The target is the nitrogen fixation protein NifU from Streptomyces, or possibly one domain of it. The site considered here is mostly helical, with adjoining loops and a little strand, and mixes acidic side chains with hydrophobic ones and histidines.

Target sequence: MPWDDEQARTRVARTEELLTGLDSLPDGLAAARAQAALEALVALYGECLARVVDLAGATGGEQGAGLLRRLAEDELIGHLLLVHDLHPDPVPVRARRAVRELAEELSARGADLEVLELTDTAVRVRLTGGGCGCAAGSPELEQLVREGIAHRAPELERVTVETAPAAPARPLIPVDALLKGVRAPDPVLSARESG

Starting nanobody (VHH) sequence: QVQLVESGGALVQPGGSLRLSCAASGRILGIVHYRWYRQAPGKEREWVAYISSRKGKPLYEDSVKGRFTISRDDARNTVYLQMNSLKPEDTAVYYCAALELTFLGSKEYWGQGTQVTVSS

The predicted pose of the binder on its target:
Amino acid sequence: MPWDDEQARTRVARTEELLTGLDSLPDGLAAARAQAALEALVALYGECLARVVDLAGATGGEQGAGLLRRLAEDELIGHLLLVHDLHPDPVPVRARRAVRELAEELSARGADLEVLELTDTAVRVRLTGGGCGCAAGSPELEQLVREGIAHRAPELERVTVETAPAAPARPLIPVDALLKGVRAPDPVLSARESG
Amino acid sequence: QVQLVESGGALVQPGGSLRLSCAASGRILGIVHYRWYRQAPGKEREWVAYISSRKGKPLYEDSVKGRFTISRDDARNTVYLQMNSLKPEDTAVYYCAALELTFLGSKEYWGQGTQVTVSS
């Protein structure tokens, strides 16, 4: 029977638990042999997956690209592609997706997340609010952000999370600026207006 | 758990060449991406080069492009950094790091470092 998404997540977690258990085996020779067998199996299935990706690419056109995109969007398949260095999306695209997904999750906690800078090796994000807003600067939320980005873009060597309290209320416009037809620069909005 | 051992650091004259090696041993269950870092005295550790576990384009910090080449030998579980046209500013402790991608995430491992000195 094929697994549904919940079953797949459970099986992945169990697999990681079993692999971690190899680190505690007292017999180093047995651990080394188990490690070698696992490496061989991972390499074999990784090569099969690489050939699937190559065949999709050789099909060409929108149909091949569409298939690969759908494979990469699947949670389990996408991560497997990532683990085997076969994910079709470049690091910045994966990082933006991670931030988008995290922002959706964080919104239920009164927080917001936006990308400030993004390259092939680094990302800088701004976490606004944090936790309940009144407890701003939550290390738990910062760690959640770091782990979520690393899950989708582990190649990033530098992940910078800037924290800020909830966004300030809409800036006041001085009456003088309105009478002159000029909007006063907002202390934060002057920086914010650039996007 | 993965152990990384760097070797090949030495004292060389400006314009000289060195090849650093990073031998990986221990449990390697996922796909491993390798990086070289360096740390000069009194400075922060900086990234130098990266190579993925599969055929891919290596990446380099701008200051070393064209002079340094990262490569890997999967049969020996070893990654190399070929350093040519060395300059006094390349003087640093060079560290190998490995990022092992697993089913749910990643694990990062570091070597002890190897000293490269380019006499001025």
């Amino acid at each position: 029977m094929p697994w549904d998404d919940e079953q797949a997540r459970t099986r992945v977690a169990r697999t990681e638990e079993l692999l971690t258990g190899l680190d505690s085996l007292p017999d180093g020779l047995a651990a080394a042999r188990a490690q070698a067998a696992l490496e061989a199996l991972v390499a074999l299935y990784g090569e099969c997956l690489a050939r699937v990706v190559d065949l999709a690419g050789a099909t060409g056109g929108e149909q091949g690209a569409g298939l690969l995109r759908r494979l990469a969007e699947d949670e389990l398949i996408g991560h497997l592609l990532l683990v085997h260095d076969l994910h079709p999306d470049p690091v910045p695209v994966r990082a933006r997706r991670a931030v988008r997904e995290l922002a959706e999750e964080l919104s239920a906690r009164g927080a917001d997340l936006e990308v400030l800078e993004l390259t092939d090796t680094a990302v800088r994000v701004r976490l606004t609010g944090g936790g309940c807003g009144c407890a701003a600067g939550s290390p738990e939320l910062e760690q959640l952000v770091r782990e979520g980005i690393a899950h989708r873009a582990p190649e990033l060597e530098r992940v910078t999370v800037e924290t800020a309290p909830a966004a300030p209320a809409r800036p006041l416009i001085p009456v003088d600026a309105l009478l002159k037809g000029v909007r006063a620069p907002d202390p934060v909005l002057s920086a914010r207006e650039s996007g | 758990q993965v152990q990384l051992v760097e070797s090949g650091g030495a004292l060389v004259q400006p314009g000289g060449s060195l090849r650093l090696s990073c031998a990986a041993s221990g449990r390697i269950l996922g796909i491993v991406h390798y990086r070289w870092y360096r740390q000069a005295p009194g400075k922060e550790r900086e990234w130098v080069a990266y190579i993925s576990s599969r055929k891919g384009k290596p990446l380099y910090e701008d200051s070393v492009k064209g002079r340094f080449t990262i490569s890997r030998d999967d049969a020996r579980n070893t990654v190399y950094l070929q350093m040519n046209s060395l300059k006094p500013e390349d003087t640093a402790v060079y560290y190998c790091a490995a990022l092992e991608l697993t089913f749910l995430g990643s694990k990062e491992y570091w070597g002890q470092g190897t000293q490269v000195t380019v006499s001025s």

All structures and outcomes here are computed from predicted interfaces, not measured. Residues are numbered sequentially along each chain, without an antibody scheme. Each mutant is made from the incumbent, the best design so far.

Is the R54L, F103Q mutant predicted to be a stronger binder than the starting design, or a weaker one? A weaker one. CDR2 loses a positive charge and CDR3 an aromatic ring, but neither design can be placed reliably on the target, so contacts cannot explain the result.

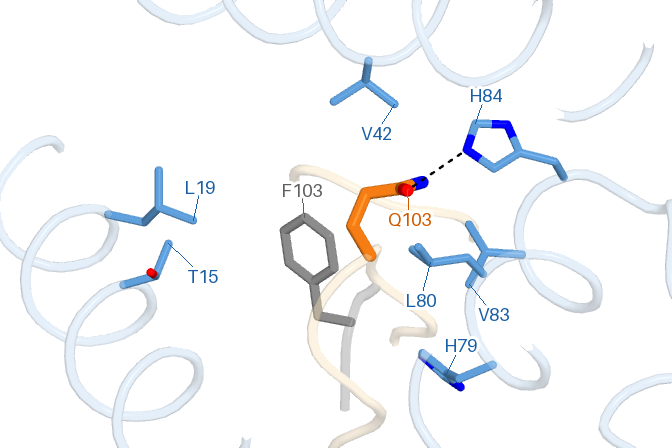
F103Q near target H79, L80 and V83, with the old side chain gray, the new one orange and target residues blue. The close-ups each come from a single predicted structure, whose polar contacts are dashed; the text follows the consensus of the predictions, so the two can differ.

Is modelled binding worse or better with S53N and T102R? Far better, and this mutant becomes the incumbent. The nanobody now takes a well-defined position, with N53 in CDR2 grazing target D85 and R102 in CDR3 lying against target E16. Arginine plausibly suits that acidic neighbour, though neither substitution can be credited alone.

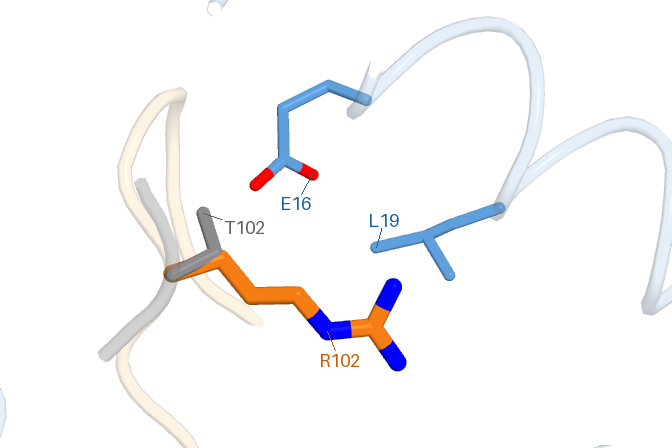
T102R with target E16 and L19.

How is predicted binding affected by R54S and R102G? Negatively. Binder R54 forms a salt bridge with target E47, hydrogen-bonds to the H84 backbone and rests on D85 and L86; the short serine holds nothing steadily. G102 trades packing on target E16 for backbone hydrogen bonds to H79 and H151 in a shifted pose, apparently too little compensation.

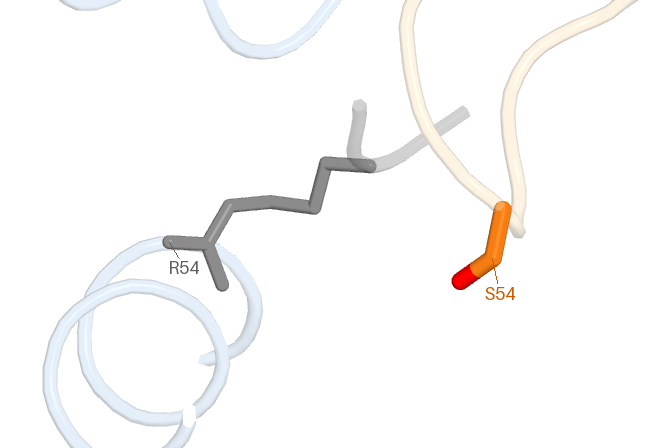
R54S, with the old binder laid onto the new pose.

With S52Y and L59R, is modelled binding tightened or loosened? Greatly loosened, by the look of it. Binder S52 hydrogen-bonds to target D85, whereas tyrosine reaches E155. Position 59 exchanges packing on target T121 for a salt bridge with D120. The pose moves and binder R54 loses its bond to the target H84 backbone, suggesting that the new contacts come at the expense of CDR2's fit.

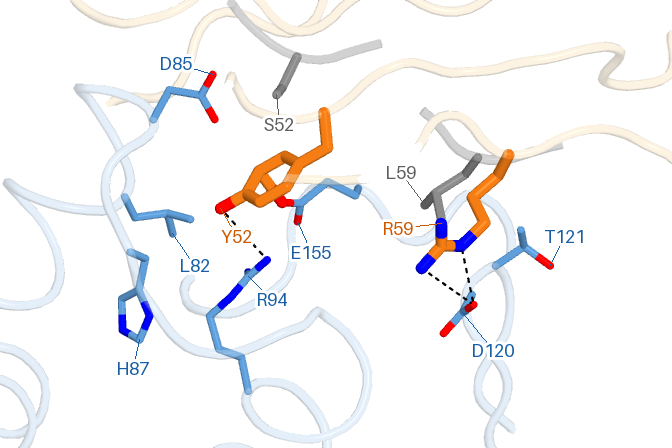
S52Y and L59R with target D85, D120, T121 and E155.

Should the K55H, R102N mutant be expected to bind more strongly than the incumbent, or more weakly? Much more weakly. Binder K55 contacts target D85, and R102 contacts target E16. Removing positive charge beside both acids may be the cost, but the mutant's placement is too uncertain to tell.

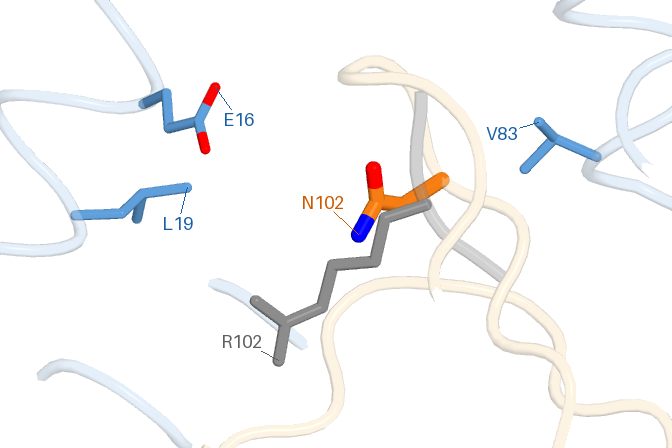
R102N with target E16, L19 and V83.

Is computed binding worse or better with L101P and L104P? Far worse. Binder L101 rests on target P154, and L104 on target V12, A13 and E16. Afterwards P101 meets target V83, while P104 only brushes H151. Proline restricts the backbone and probably reshapes CDR3: the pose shifts, and binder F103 loses its backbone hydrogen bond to target E16.

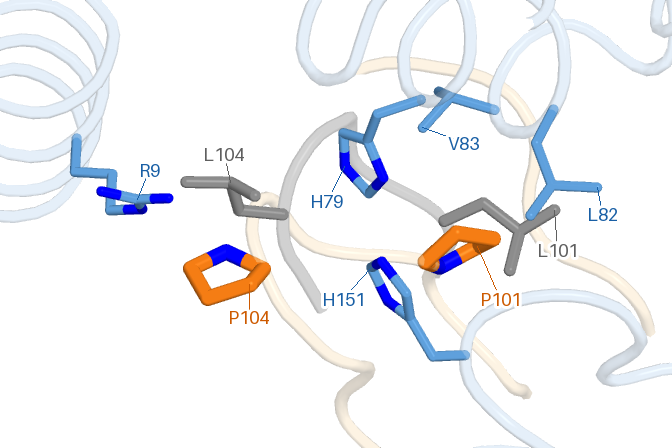
L101P and L104P with target H79, V83 and H151, the old binder laid onto the new pose.

How do G30S, K55R and S106L affect predicted binding? Positively, and all three are carried forward. Binder S106 has no lasting contact, but leucine settles against target A150 and H151. R55 lies along target L86 as well as D85, while position 30 still has no steady partner. The added nonpolar contact is a plausible reason, although the pose and CDR1 contacts also change.

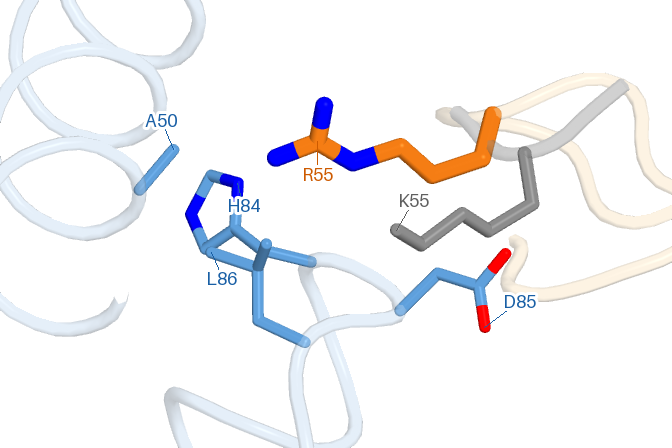
K55R with target H84, D85 and L86, the old binder laid onto the new pose.

With G56Y and K107E, is modelled binding tightened or loosened? Tightened, it appears, making this the incumbent. Y56 only skims target D85, and position 107 has no stable contact before or after, so direct contacts explain little. The benefit may be indirect, since binder S30 gains hydrogen bonds to target E39 and binder I31 now meets target V83.

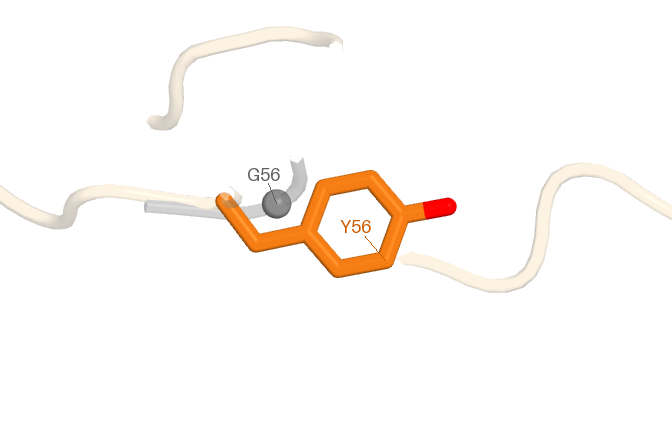
G56Y, with no target residue close enough to draw.

Which describes the I28S, I31L, R55G mutant in the predictions, a stronger binder or a weaker one? A far weaker one. S28 gains a hydrogen bond to target E39, and L31 reaches V42 and H84 as well as V83. Glycine, however, gives up the arginine's packing on target D85 and L86 and its side-chain bond to the D85 backbone. That loss may outweigh the gains.

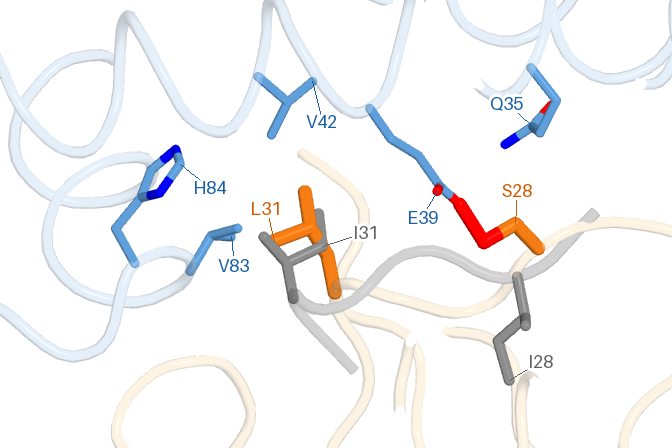
I28S and I31L with target E39, V42, V83 and H84.

Is predicted binding worse or better with R27K, S30R and N53W? Much worse. Lysine still touches target D23 but lacks arginine's salt bridge to it and hydrogen bond to the L19 backbone. R30 abandons target E39 for L19, and W53 leans on target H84 instead of bonding to the V83 backbone. Each substitution swaps polar bonds for packing, apparently a poor exchange overall.

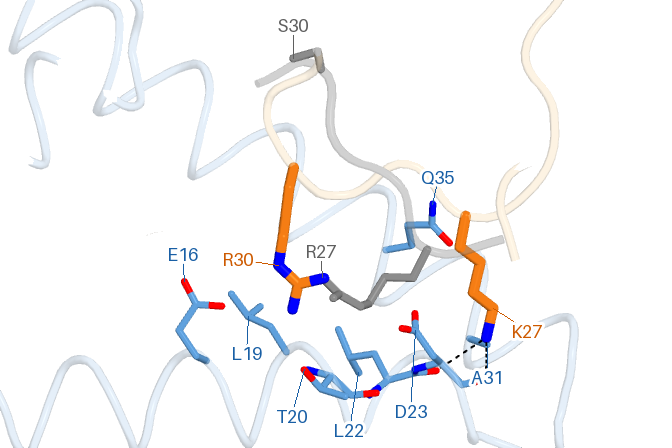
R27K and S30R with target L19, D23 and Q35.

How is computed binding affected by R27L and N53K? Very negatively. Leucine cannot pair with target D23 and makes only a backbone hydrogen bond to Q35. K53 bonds to target D85 through its own backbone, and the asparagine's link to V83 is gone. Binder R27 and N53 again look valuable, though their effects are not separated.

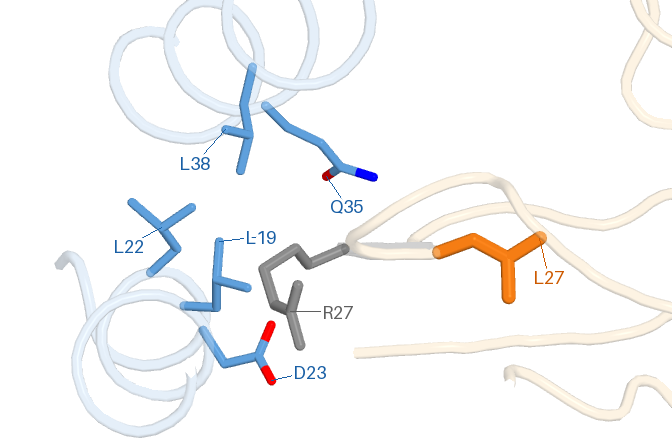
R27L with target L19, D23 and Q35.

With L59I and L106I, is modelled binding tightened or loosened? Seemingly neither, so the incumbent stays. I59 keeps the contacts with target T121 and E155, and I106 keeps A150 and H151 while adding E147. Both positions appear to accept a similarly sized hydrophobic side chain.

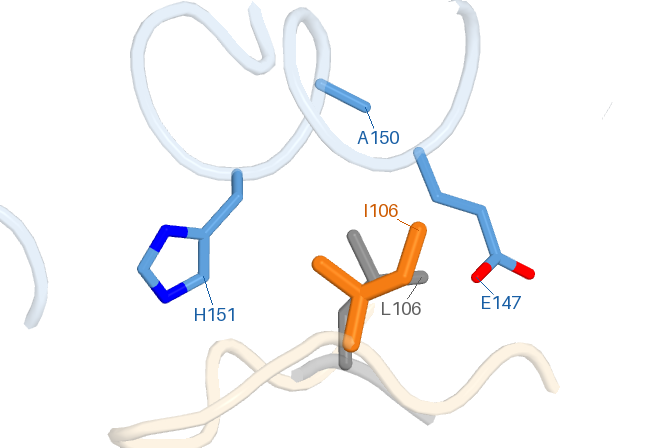
L106I with target E147, A150 and H151.

Is the I31L, R102T mutant predicted to be a stronger binder or a weaker one? Neither; it is about equivalent and is not kept. L31 again spreads from target V83 to V42 and H84. T102 retains the backbone bond to target H151, loses the one to H79 and touches E16. Leucine's acceptability here suggests that the earlier I28S, I31L, R55G mutant suffers from its other substitutions.

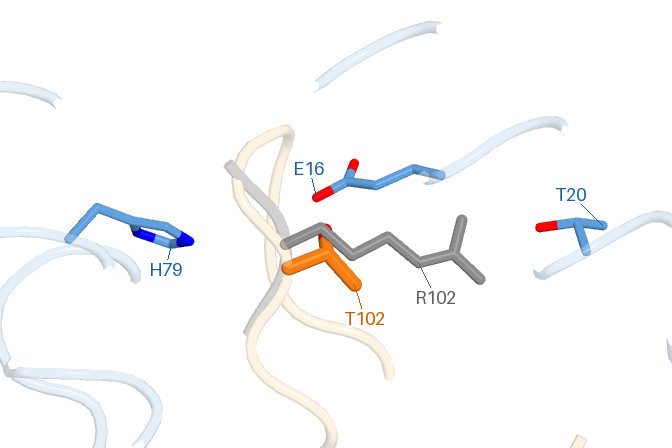
R102T with target E16, T20 and H79.

Is modelled binding worse or better with R102S, F103N and L106T? Far worse, with no dependable placement. In the incumbent, F103 nestles among target R9, V12, E75, L76 and H79, L106 covers A150 and H151, and the R102 backbone bonds to H79 and H151. Smaller polar side chains probably cannot replace that aromatic and aliphatic packing.

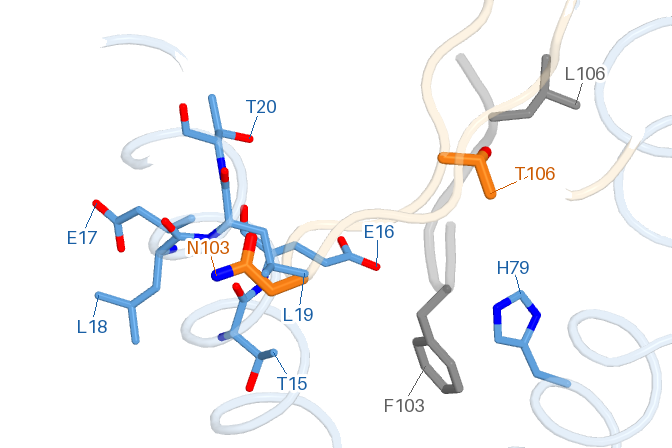
F103N and L106T with target E16, L19 and H79, the mutant laid onto the earlier design's pose.

How do R54L and L59T affect predicted binding? Very negatively. L54 touches target A43 and H84 but cannot reproduce arginine's salt bridge to E47 or its hydrogen bonds to the G46 and H84 backbones. The shorter T59 lets go of target T121 and E155. Either loss could contribute.

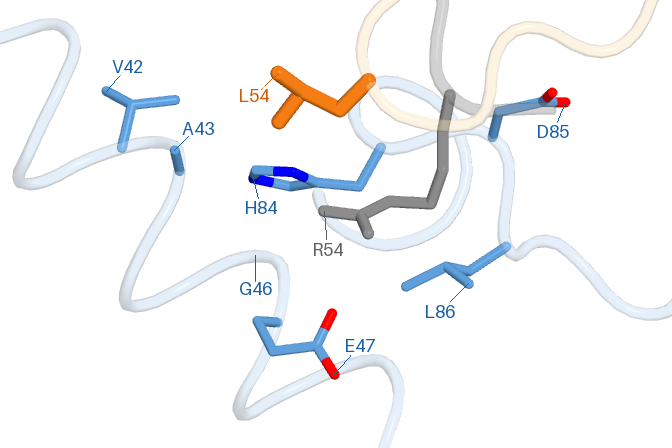
R54L with target A43, G46, E47 and H84.

With L29F and R102T, is computed binding tightened or loosened? Loosened, by the look of it. Binder L29 hardly reaches target E39, whereas phenylalanine presses on L38 and E39, and T102 keeps the backbone bonds to H79 and H151. Elsewhere, packing on target P154 and A150 is reduced. Since R102T is tolerated alongside I31L, the bulky ring is the likelier cause.

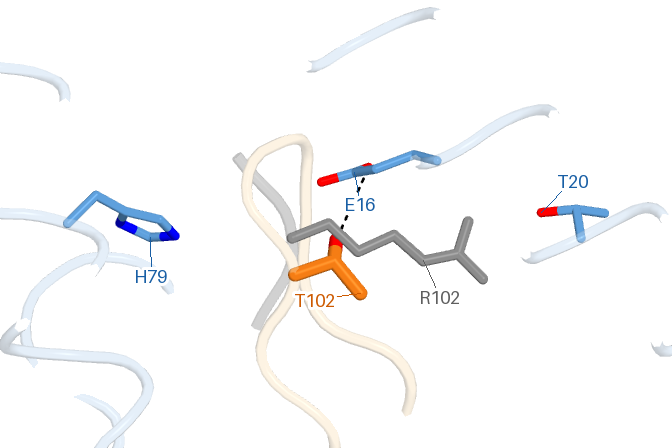
R102T beside target E16, T20 and H79.

Is the S52H, R102H mutant expected to be a stronger binder or a weaker one? A weaker one. H52 replaces serine's hydrogen bond to target D85 with packing and a bond to the V83 backbone. H102 touches target E16 but loses the backbone bond to H79. The pose shifts, breaking CDR1's salt bridge to target D23 and hydrogen bonds to E39, which may explain the decline.

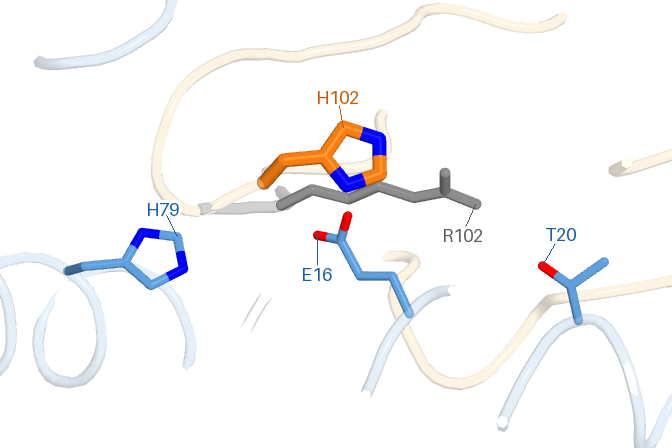
R102H with target E16, T20 and H79.

The best design overall carries G30S, S53N, K55R, G56Y, T102R, S106L and K107E. It has a confidently modelled interface and is predicted to bind far better than the start.

Final sequence: QVQLVESGGALVQPGGSLRLSCAASGRILSIVHYRWYRQAPGKEREWVAYISNRRYKPLYEDSVKGRFTISRDDARNTVYLQMNSLKPEDTAVYYCAALELRFLGLEEYWGQGTQVTVSS

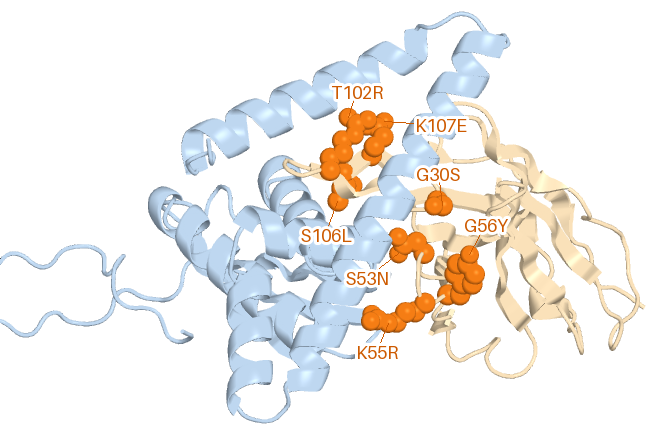
The final complex, with the target pale blue, the binder pale orange and side chains that differ from the start as orange spheres.

Against this target, the predictions favor arginines that both bond and pack beside acidic residues: binder R27 at target D23, R54 at E47, and R55 at D85 and L86. They also favor compact hydrogen-bonding side chains, with binder S30 facing target E39, S52 facing D85 and N53 facing the V83 backbone.

Hydrophobic packing completes the interface: binder F103 between target V12 and H79, L101 on L82, V83 and P154, and leucine or isoleucine at binder positions 59 and 106. Position 102 bonds through its backbone and can accept threonine as well as arginine.

Because substitutions come in groups, these individual preferences are inferences. On that basis, the predictions argue against prolines at binder 101 and 104, small polar residues at 103 and 106, bulky rings at 29, 52 and 53, and giving up the arginines at 27, 54 and 55, even when the replacements make new contacts of their own.